The target was a bacterial protein containing a dihydrofolate reductase (DHFR) domain. The site lay across several of its strands and the loops and short helical stretches beside them. All structures and outcomes here were computed rather than measured, so every effect on binding is a prediction.

Target sequence: MIINKKRDSPSPKTLEVIGIAAVTVNGYIARNSREKILWSKDLPLFKKQTENCPVIMGSNTRKTLSDGLPGREMIIVNRTDDPADILRRIDQKRCFVIGGGKTYSKFSSYLTHLYLTIHPRVFKRGVRLFTNLEKEISISFVRLVPVVAEEGIFQFQFKVE

Starting binder sequence: MSELLFFLLQALRNGGDPEDVILFEEYVEQLDEAAESGNPEEVKEAKKSLFKVVRRIFRRRRR

A model of the two together, with the target as the first chain:
């Protein structure tokens, strides 16, 4: 007897791949690709959520982190890296993609979740969350996590379908 | 309206309460218009309205 499930190779997907960002209400993550983000209110939550997890970022984002990210393994990706190869080497249960826009786009088809802290401000121009999105992503709302509840700042958590 | 805001609103419709989504969208647009006008009082009022809706969404989903 042949064991035949129309089953492809084992899925590599036990890993949660979480895009996490502070965003404006009109969808920007930064004024420019080199901005050190000082307007965001979610750094304590970000630190708690990412602690002991790999964090994946592009070179421009790495340059904004002169002191690095203590307690987190930084994975710097460049234009020629294959996201699948990077993710395959991760042994932990979850990792975070922390920007910038090209990196979010590069990993977009691997995302399992989006954690977006929406701030009540507007930029006229800047870096968008996804800058080179080639495929649609479908997300559904899961829950809110308070960040500064008295100012109405919550992290929106989405699952990627 | 930005692409991200559009995706956010669609995601909220898939998992959220339609009334909250409509109000959230209206107040985000109001904040965007107020910011372009440069009127600090209009920005302040738009922020208050948006905060009220986001807190309402939070209370409904907390359980």
């Amino acid at each position: 007897m042949i064991i035949n499930k129309k089953r492809d190779s084992p899925s590599p997907k036990t890993l949660e791949v979480i895009g996490i960002a502070a965003v404006t209400v009109n969808g920007y993550i930064a004024r420019n690709s080199r901005e050190k983000i000082l307007w965001s209110k979610d750094l304590p939550l970000f630190k708690k959520q990412t602690e002991n997890c790999p964090v994946i970022m592009g070179s421009n984002t790495r340059k904004t982190l002169s002191d690095g990210l203590p307690g987190r393994e930084m994975i710097i990706v460049n234009r020629t890296d294959d996201p699948a190869d990077i993710l395959r080497r991760i042994d932990q249960k979850r990792c975070f993609v922390i920007g910038g826009g090209k990196t979010y786009s590069k990993f977009s088809s691997y995302l399992t979740h989006l954690y977006l802290t929406i701030h009540p401000r507007v930029f006229k121009r800047g870096v968008r969350l996804f800058t080179n999105l080639e495929k649609e992503i479908s997300i559904s709302f899961v829950r809110l996590v308070p960040v500064v509840a008295e100012e109405g700042i919550f992290q929106f958590q989405f699952k990627v379908e | 309206m930005s692409e991200l805001l559009f995706f956010l609103l669609q995601a909220l419709r898939n998992g959220g309460d339609p009334e909250d989504v409509i109000l959230f969208e209206e107040y985000v647009e109001q904040l965007d218009e107020a910011a372009e006008s440069g009127n600090p009082e209009e920005v302040k009022e738009a922020k208050k309205s948006l905060f009220k809706v986001v807190r309402r969404i939070f209370r409904r989903r907390r359980r």

The binder was a three-helix minibinder of 63 residues, which the model initially could not place on the target with confidence. Each round made one or more swaps in the template, meaning the best design up to that point, and was judged against it. Swaps always name binder residues.

Leu5Phe was assessed first, and the binder was predicted to perform like the template. The swap put an aromatic ring in place of a branched aliphatic side chain in helix 1. Neither version settled into a reliable position on the target, so there were no contacts to interpret, and Leu5 stayed.

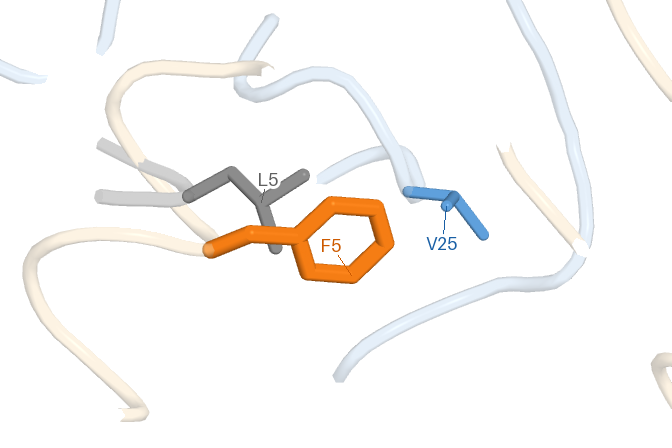
Leu5Phe near target Val25, with the old side chain in gray, the new one in orange and target residues in blue, as in all the close-ups. Here and below, any dashes link polar atoms that lie close in one sampled model; only those that persist from model to model count as bonds in the text.

Given Ala35Val, the model expected improved binding. The binder now had a credible pose, in which Val35 of helix 2 rested against Val122 in a target loop. Valine reaches further than alanine and may have supplied a small hydrophobic foothold, although there was no dependable earlier pose for comparison. This design became the template.

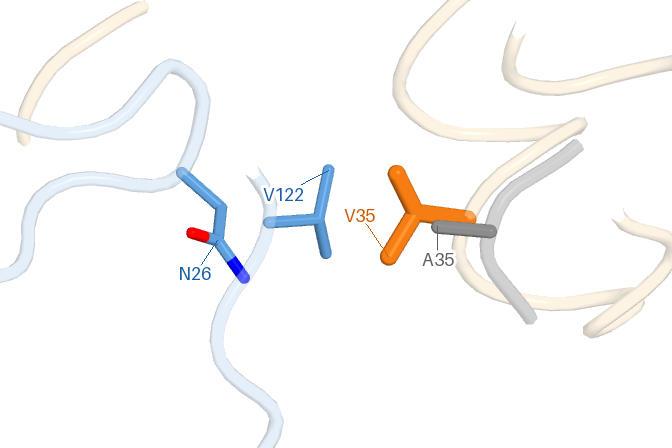
Ala35Val beside target Asn26 and Val122, with the old binder laid onto the new pose.

Following Val54Ser, predicted affinity was maintained. Val54 in helix 3 had touched target Phe154 and Phe156, while the smaller, polar serine kept only Phe154. The contact with Phe156 therefore seemed dispensable at this position, but the template kept its valine.

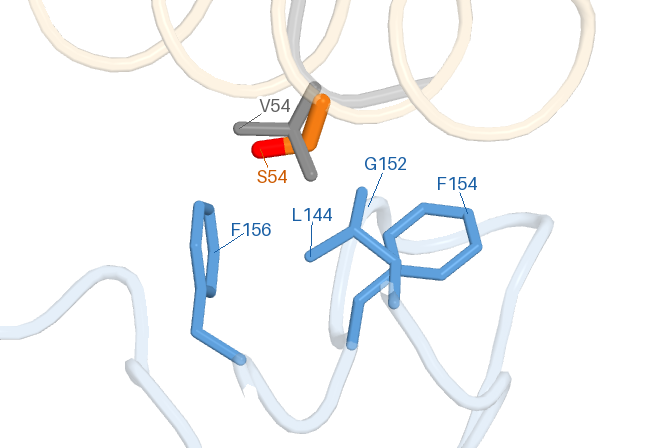
Val54Ser with target Leu144, Gly152, Phe154 and Phe156.

Glu3Lys was predicted to preserve affinity for the target. Glu3 in helix 1 had grazed target Arg128, and the lysine grazed target Leu133 instead. Elsewhere, binder Glu36 gained a salt bridge to target Lys124, binder Arg55 lost a hydrogen bond to the backbone of target Glu150, and binder Phe51 moved from target Pro120 to Glu150. Tolerance of a charge reversal suggested a peripheral position, and the swap was not retained.

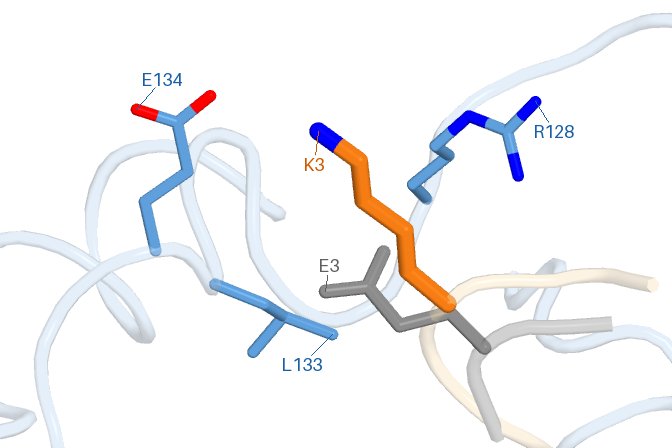
Glu3Lys with target Arg128, Leu133 and Glu134.

The model estimated that Phe58Glu greatly diminished binding. Phe58 in helix 3 had lain against target Leu144, Pro146 and Phe154, and with glutamate the binder could no longer be placed reliably. A carboxylate would give up favorable contact with water there and find no partner among those nonpolar side chains, which probably explained the loss.

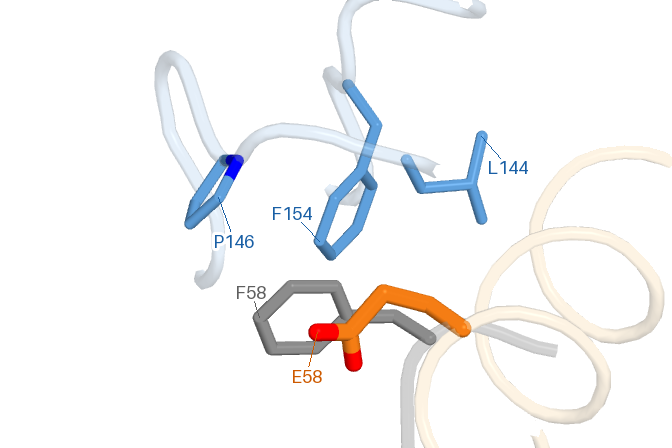
Phe58Glu with target Leu144, Pro146 and Phe154.

Ile57Arg made for a far worse binder in the prediction. Ile57 had sat against target Phe141 and Leu144, sharing the latter with binder Phe58, and the arginine variant had no dependable pose. A long, positively charged side chain apparently could not stand in for a compact hydrophobic one on this patch. The template still carried Ala35Val alone.

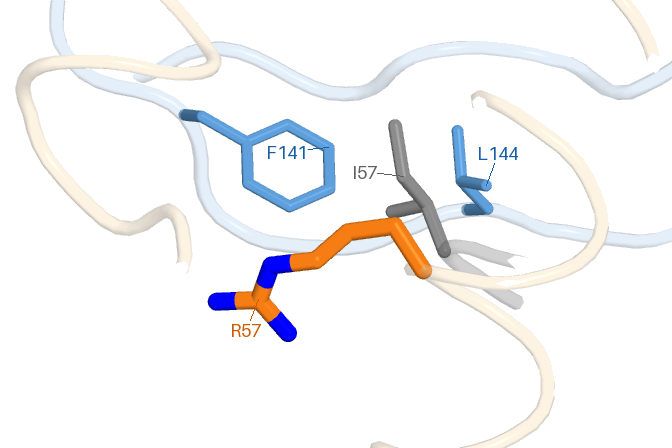
Ile57Arg with target Phe141 and Leu144, the variant laid onto the earlier design's pose.

When Leu4Phe + Arg61Gln was assessed, the binder was predicted to outperform the template by a wide margin. Leu4 had touched target Val23 and Gly27, and phenylalanine kept both while extending to Val25, Asn26 and Leu116. Its binder neighbor Leu5 also came against target Val25.

Near the end of helix 3, Arg61 had leaned on target Phe141. Glutamine instead met target Arg143 and Leu144 and made a hydrogen bond to the Leu144 backbone. The larger ring plausibly filled its space better, and a neutral amide may have been more comfortable than arginine beside the target's own positive charge. Neither swap was tested alone, so the credit could not be divided, and both entered the template.

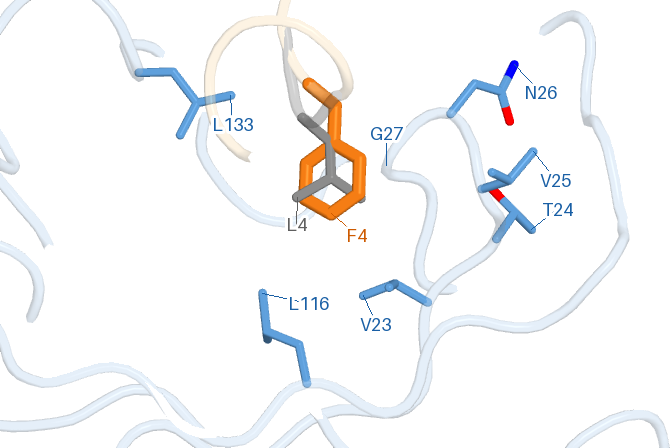
Leu4Phe with target Val23, Thr24, Val25, Asn26, Gly27, Leu116 and Leu133.

With Leu12Lys, the model expected sharply diminished binding. Leu12 in helix 1 had rested on target Phe141, whereas lysine held no lasting contact. Binder Leu5 and Phe51 also left target Val25, and binder Leu8 left target Ile118. New contacts, including binder Phe7 with target Phe130, did not make up the difference. Nonpolar cover for Phe141 seemed to help seat the whole helix.

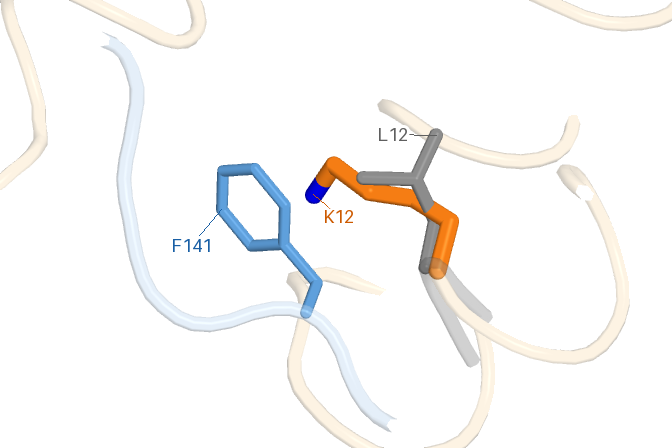
Leu12Lys beside target Phe141.

After Leu12Glu + Phe58Met, predicted affinity decreased steeply. The template's contacts from Leu12 to target Phe141 and from Phe58 to target Leu144, Pro146 and Phe154 gave way to a complex the model could not resolve with confidence. Given the lysine result, a charge at position 12 might have been enough to cause this. Whether methionine could serve at position 58 remained unknown.

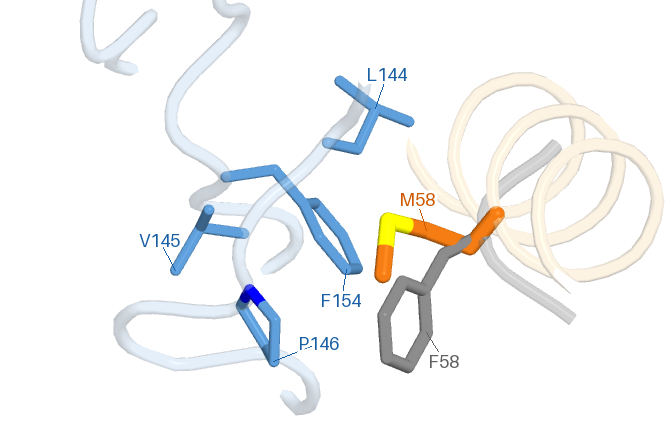
Phe58Met with target Leu144, Val145, Pro146 and Phe154.

Phe4Glu was predicted to reduce affinity for the target. Glutamate abandoned the ring's contacts with target Val23, Val25, Asn26, Gly27 and Leu116 and formed a salt bridge with target Arg128. The binder shifted, separating its Phe7, Leu8 and Asn14 from target Leu114, Ile118 and Ser140, respectively, while making other contacts such as binder Leu12 with target Phe156. The ion pair appeared to be a poor trade for broad hydrophobic packing.

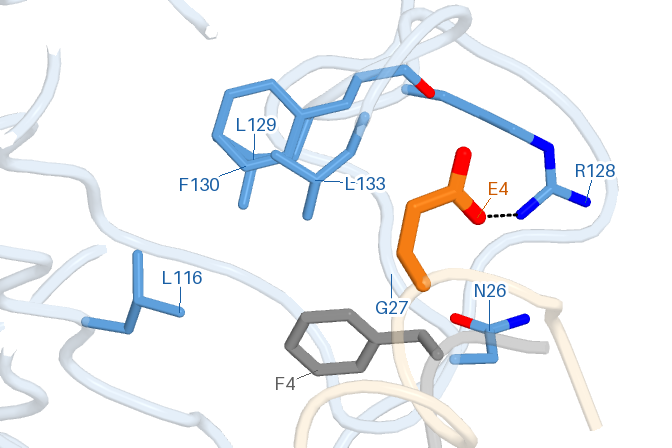
Phe4Glu with target residues including Asn26, Gly27, Leu116 and Arg128.

By the model's estimate, Arg55Asp weakened binding. Arg55 in helix 3 had stretched along target Gly152 and Phe154, but the short aspartate only brushed Phe154. Amid other rearrangements, binder Lys47 lost its hydrogen bond to the backbone of target Pro120, and binder Leu5 and Phe51 left target Val25. Lost reach may have been responsible, as may a negative charge near target Glu150 and Glu151.

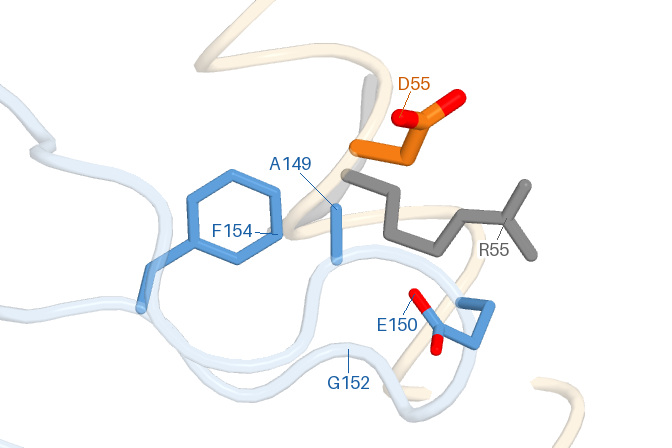
Arg55Asp with target Ala149, Glu150, Gly152 and Phe154.

Ala11Trp produced a much worse predicted binder. Ala11 in helix 1 had nestled against target Ile139 and Phe158, close enough for a backbone-to-backbone hydrogen bond with target Phe141. Tryptophan touched only Phe141 and lost that bond, while binder Leu5, Leu8 and Leu12 came away from target Val25, Phe158 and Phe141, respectively. The bulky indole probably held the helix off the surface, so added hydrophobic area was no help where space was tight.

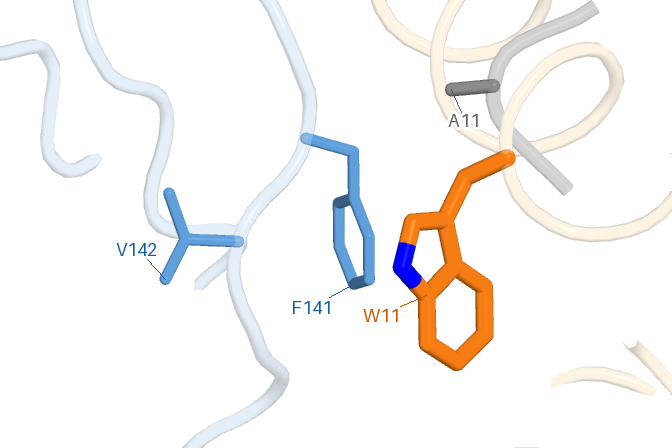
Ala11Trp with target Phe141 and Val142, the old binder laid onto the new pose.

On assessment of Ser2Asn, the binder was predicted to outperform the template. Ser2, in the loop ahead of helix 1, had made only glancing contact with target Asn26. Asparagine settled against that residue and hydrogen-bonded to its backbone. The longer polar side chain likely had the reach to secure this edge of the interface, and it joined Leu4Phe, Ala35Val and Arg61Gln in the template.

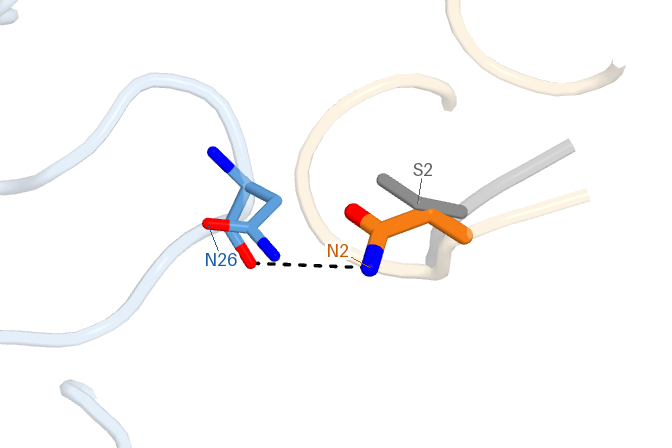
Ser2Asn beside target Asn26.

Given Asp32Glu, the model expected diminished binding. Asp32 in helix 2 had no persistent target contact, and glutamate just reached target Asn26 and Val122. Binder Asn2 lost both its hydrogen bond and its packing with Asn26, and binder Phe4 lost a contact it had by then with target Ile118. Although binder Leu12 and Phe24 gained target Phe156, and binder Val28 gained target Val25, the extra methylene may have intruded on a loop that was already well engaged.

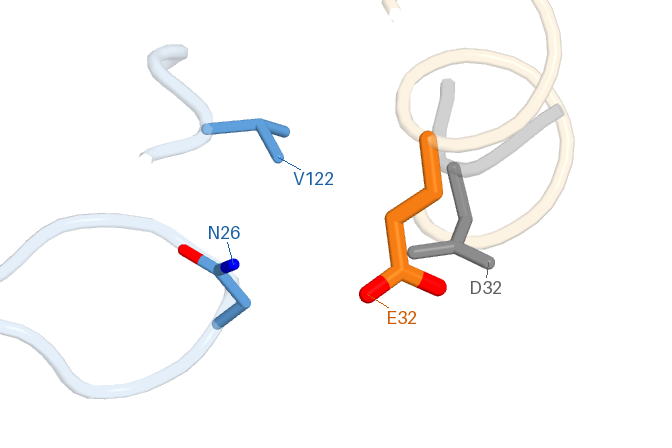
Asp32Glu with target Asn26 and Val122, the old binder laid onto the new pose.

With Phe58Tyr, predicted affinity held about level. Tyrosine kept the same contacts with target Leu144, Pro146 and Phe154, and binder Glu3 picked up target Leu133. Set beside the glutamate result, this suggested that the patch welcomed an aromatic ring and had room for a hydroxyl without rewarding it. Phe58 remained in the template.

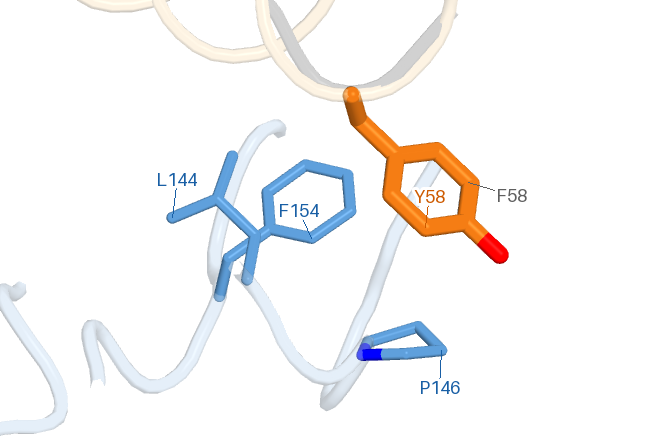
Phe58Tyr with target Leu144, Pro146 and Phe154.

Lys47Arg was predicted to lower affinity. Lys47 in helix 3 had both touched target Pro120 and hydrogen-bonded to its backbone. Arginine kept the touch but lost the bond, and binder Phe51 slipped from target Val25. Since the charge was unchanged, the likely cause was geometry, with lysine's compact amine fitting the backbone carbonyl better than a broad guanidinium group.

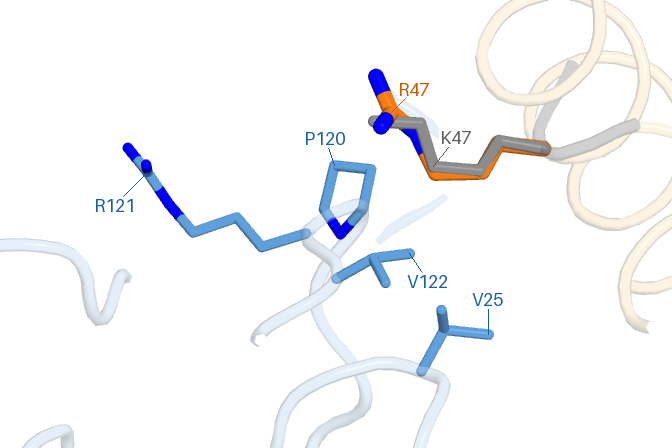
Lys47Arg with target Val25, Pro120, Arg121 and Val122.

The model estimated that Ser49Asn left binding essentially unchanged. Neither side chain made sustained contact with the target from this position in helix 3. Exchanging small polar residues away from the interface would be expected to matter little, and the template kept Ser49.

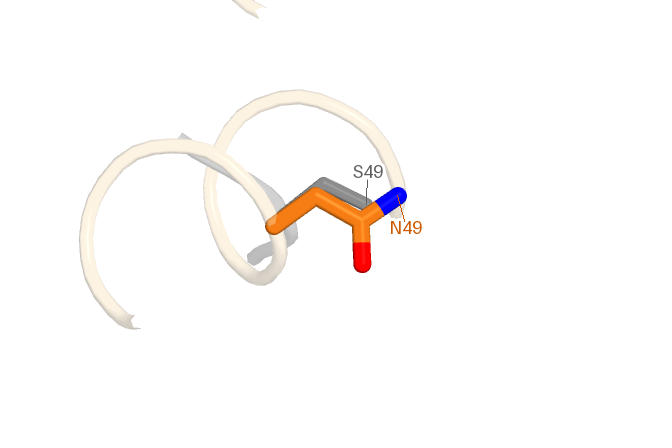
Ser49Asn, with no target residue close enough to be drawn.

Phe4Tyr made for a worse binder in the model. Tyrosine retained target Val25, Asn26, Gly27 and Leu116 but lost Val23 and Ile118. Binder Asn2 also let go of target Asn26, and binder Leu5 of target Val25. The hydroxyl that was harmless at position 58 seemed here to keep the ring from its nonpolar partners, and Phe4 stayed.

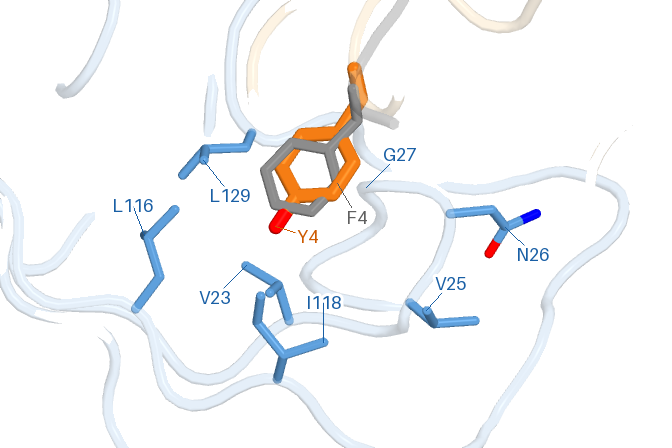
Phe4Tyr with target residues including Val23, Val25, Asn26, Gly27, Leu116 and Ile118.

Phe4His was assessed, and the binder was predicted to underperform the template. Histidine touched only target Asn26 and Gly27, giving up Val23, Val25, Leu116 and Ile118. Glutamate, tyrosine and histidine had each added polarity and lost nonpolar contacts, which suggested that this position needed a fully hydrophobic side chain. An aromatic ring alone was not enough.

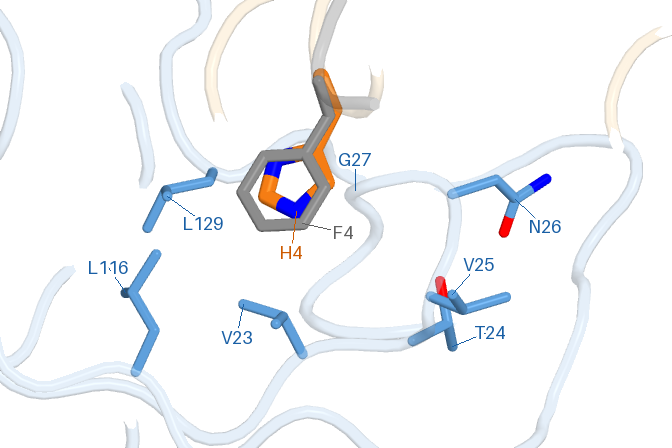
Phe4His with target residues including Val23, Val25, Asn26, Gly27 and Leu116.

The best design overall carried Ser2Asn + Leu4Phe + Ala35Val + Arg61Gln. It was predicted to bind far better than the starting binder, with a confidently modeled interface.

Final binder sequence: MNEFLFFLLQALRNGGDPEDVILFEEYVEQLDEAVESGNPEEVKEAKKSLFKVVRRIFRRQRR

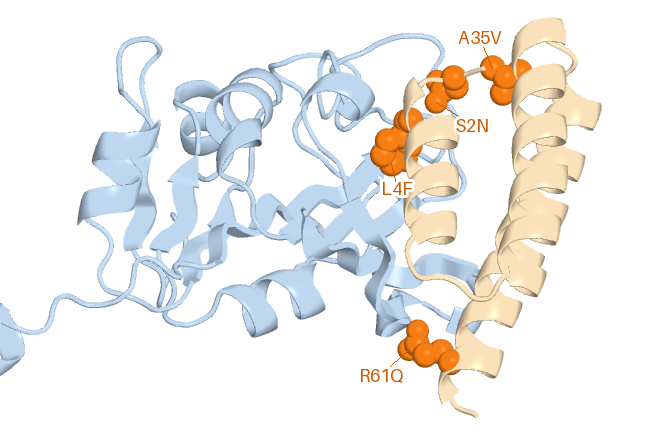
The whole final complex, with the target in pale blue, the binder in pale orange and the side chains that differ from the start as orange spheres.

The predictions favored a binder that covered the target's hydrophobic surface with helices 1 and 3. In helix 1, that meant phenylalanine at position 4 against target Val23, Val25, Leu116 and Ile118, a small residue at 11 against target Ile139 and Phe158, and leucine at 12 on target Phe141. In helix 3, it meant isoleucine at 57 against target Phe141 and Leu144, and phenylalanine or tyrosine at 58 against target Leu144, Pro146 and Phe154. Helix 2 added a valine at 35 against target Val122. Binder Phe7, Leu8, Asn14, Leu31 and Phe51 also lay in the interface, but their preferences were never tested.

Around this core, the model favored polar side chains that reached the target's backbone: asparagine at 2 for target Asn26, lysine at 47 for target Pro120, and glutamine at 61 for target Leu144, the last supported only together with Phe4. It also preferred the long arginine to aspartate at 55, along target Gly152 and Phe154. Binder positions 3, 49 and 54 tolerated the swaps tried there.

The predictions argued against charge at binder positions 12, 57 and 58, polar groups at 4, and bulk at 11. They also cautioned against seemingly conservative swaps beside the target's loops, since lengthening Asp32 or replacing Lys47 with arginine each cost a hydrogen bond to the target's backbone and lowered predicted affinity.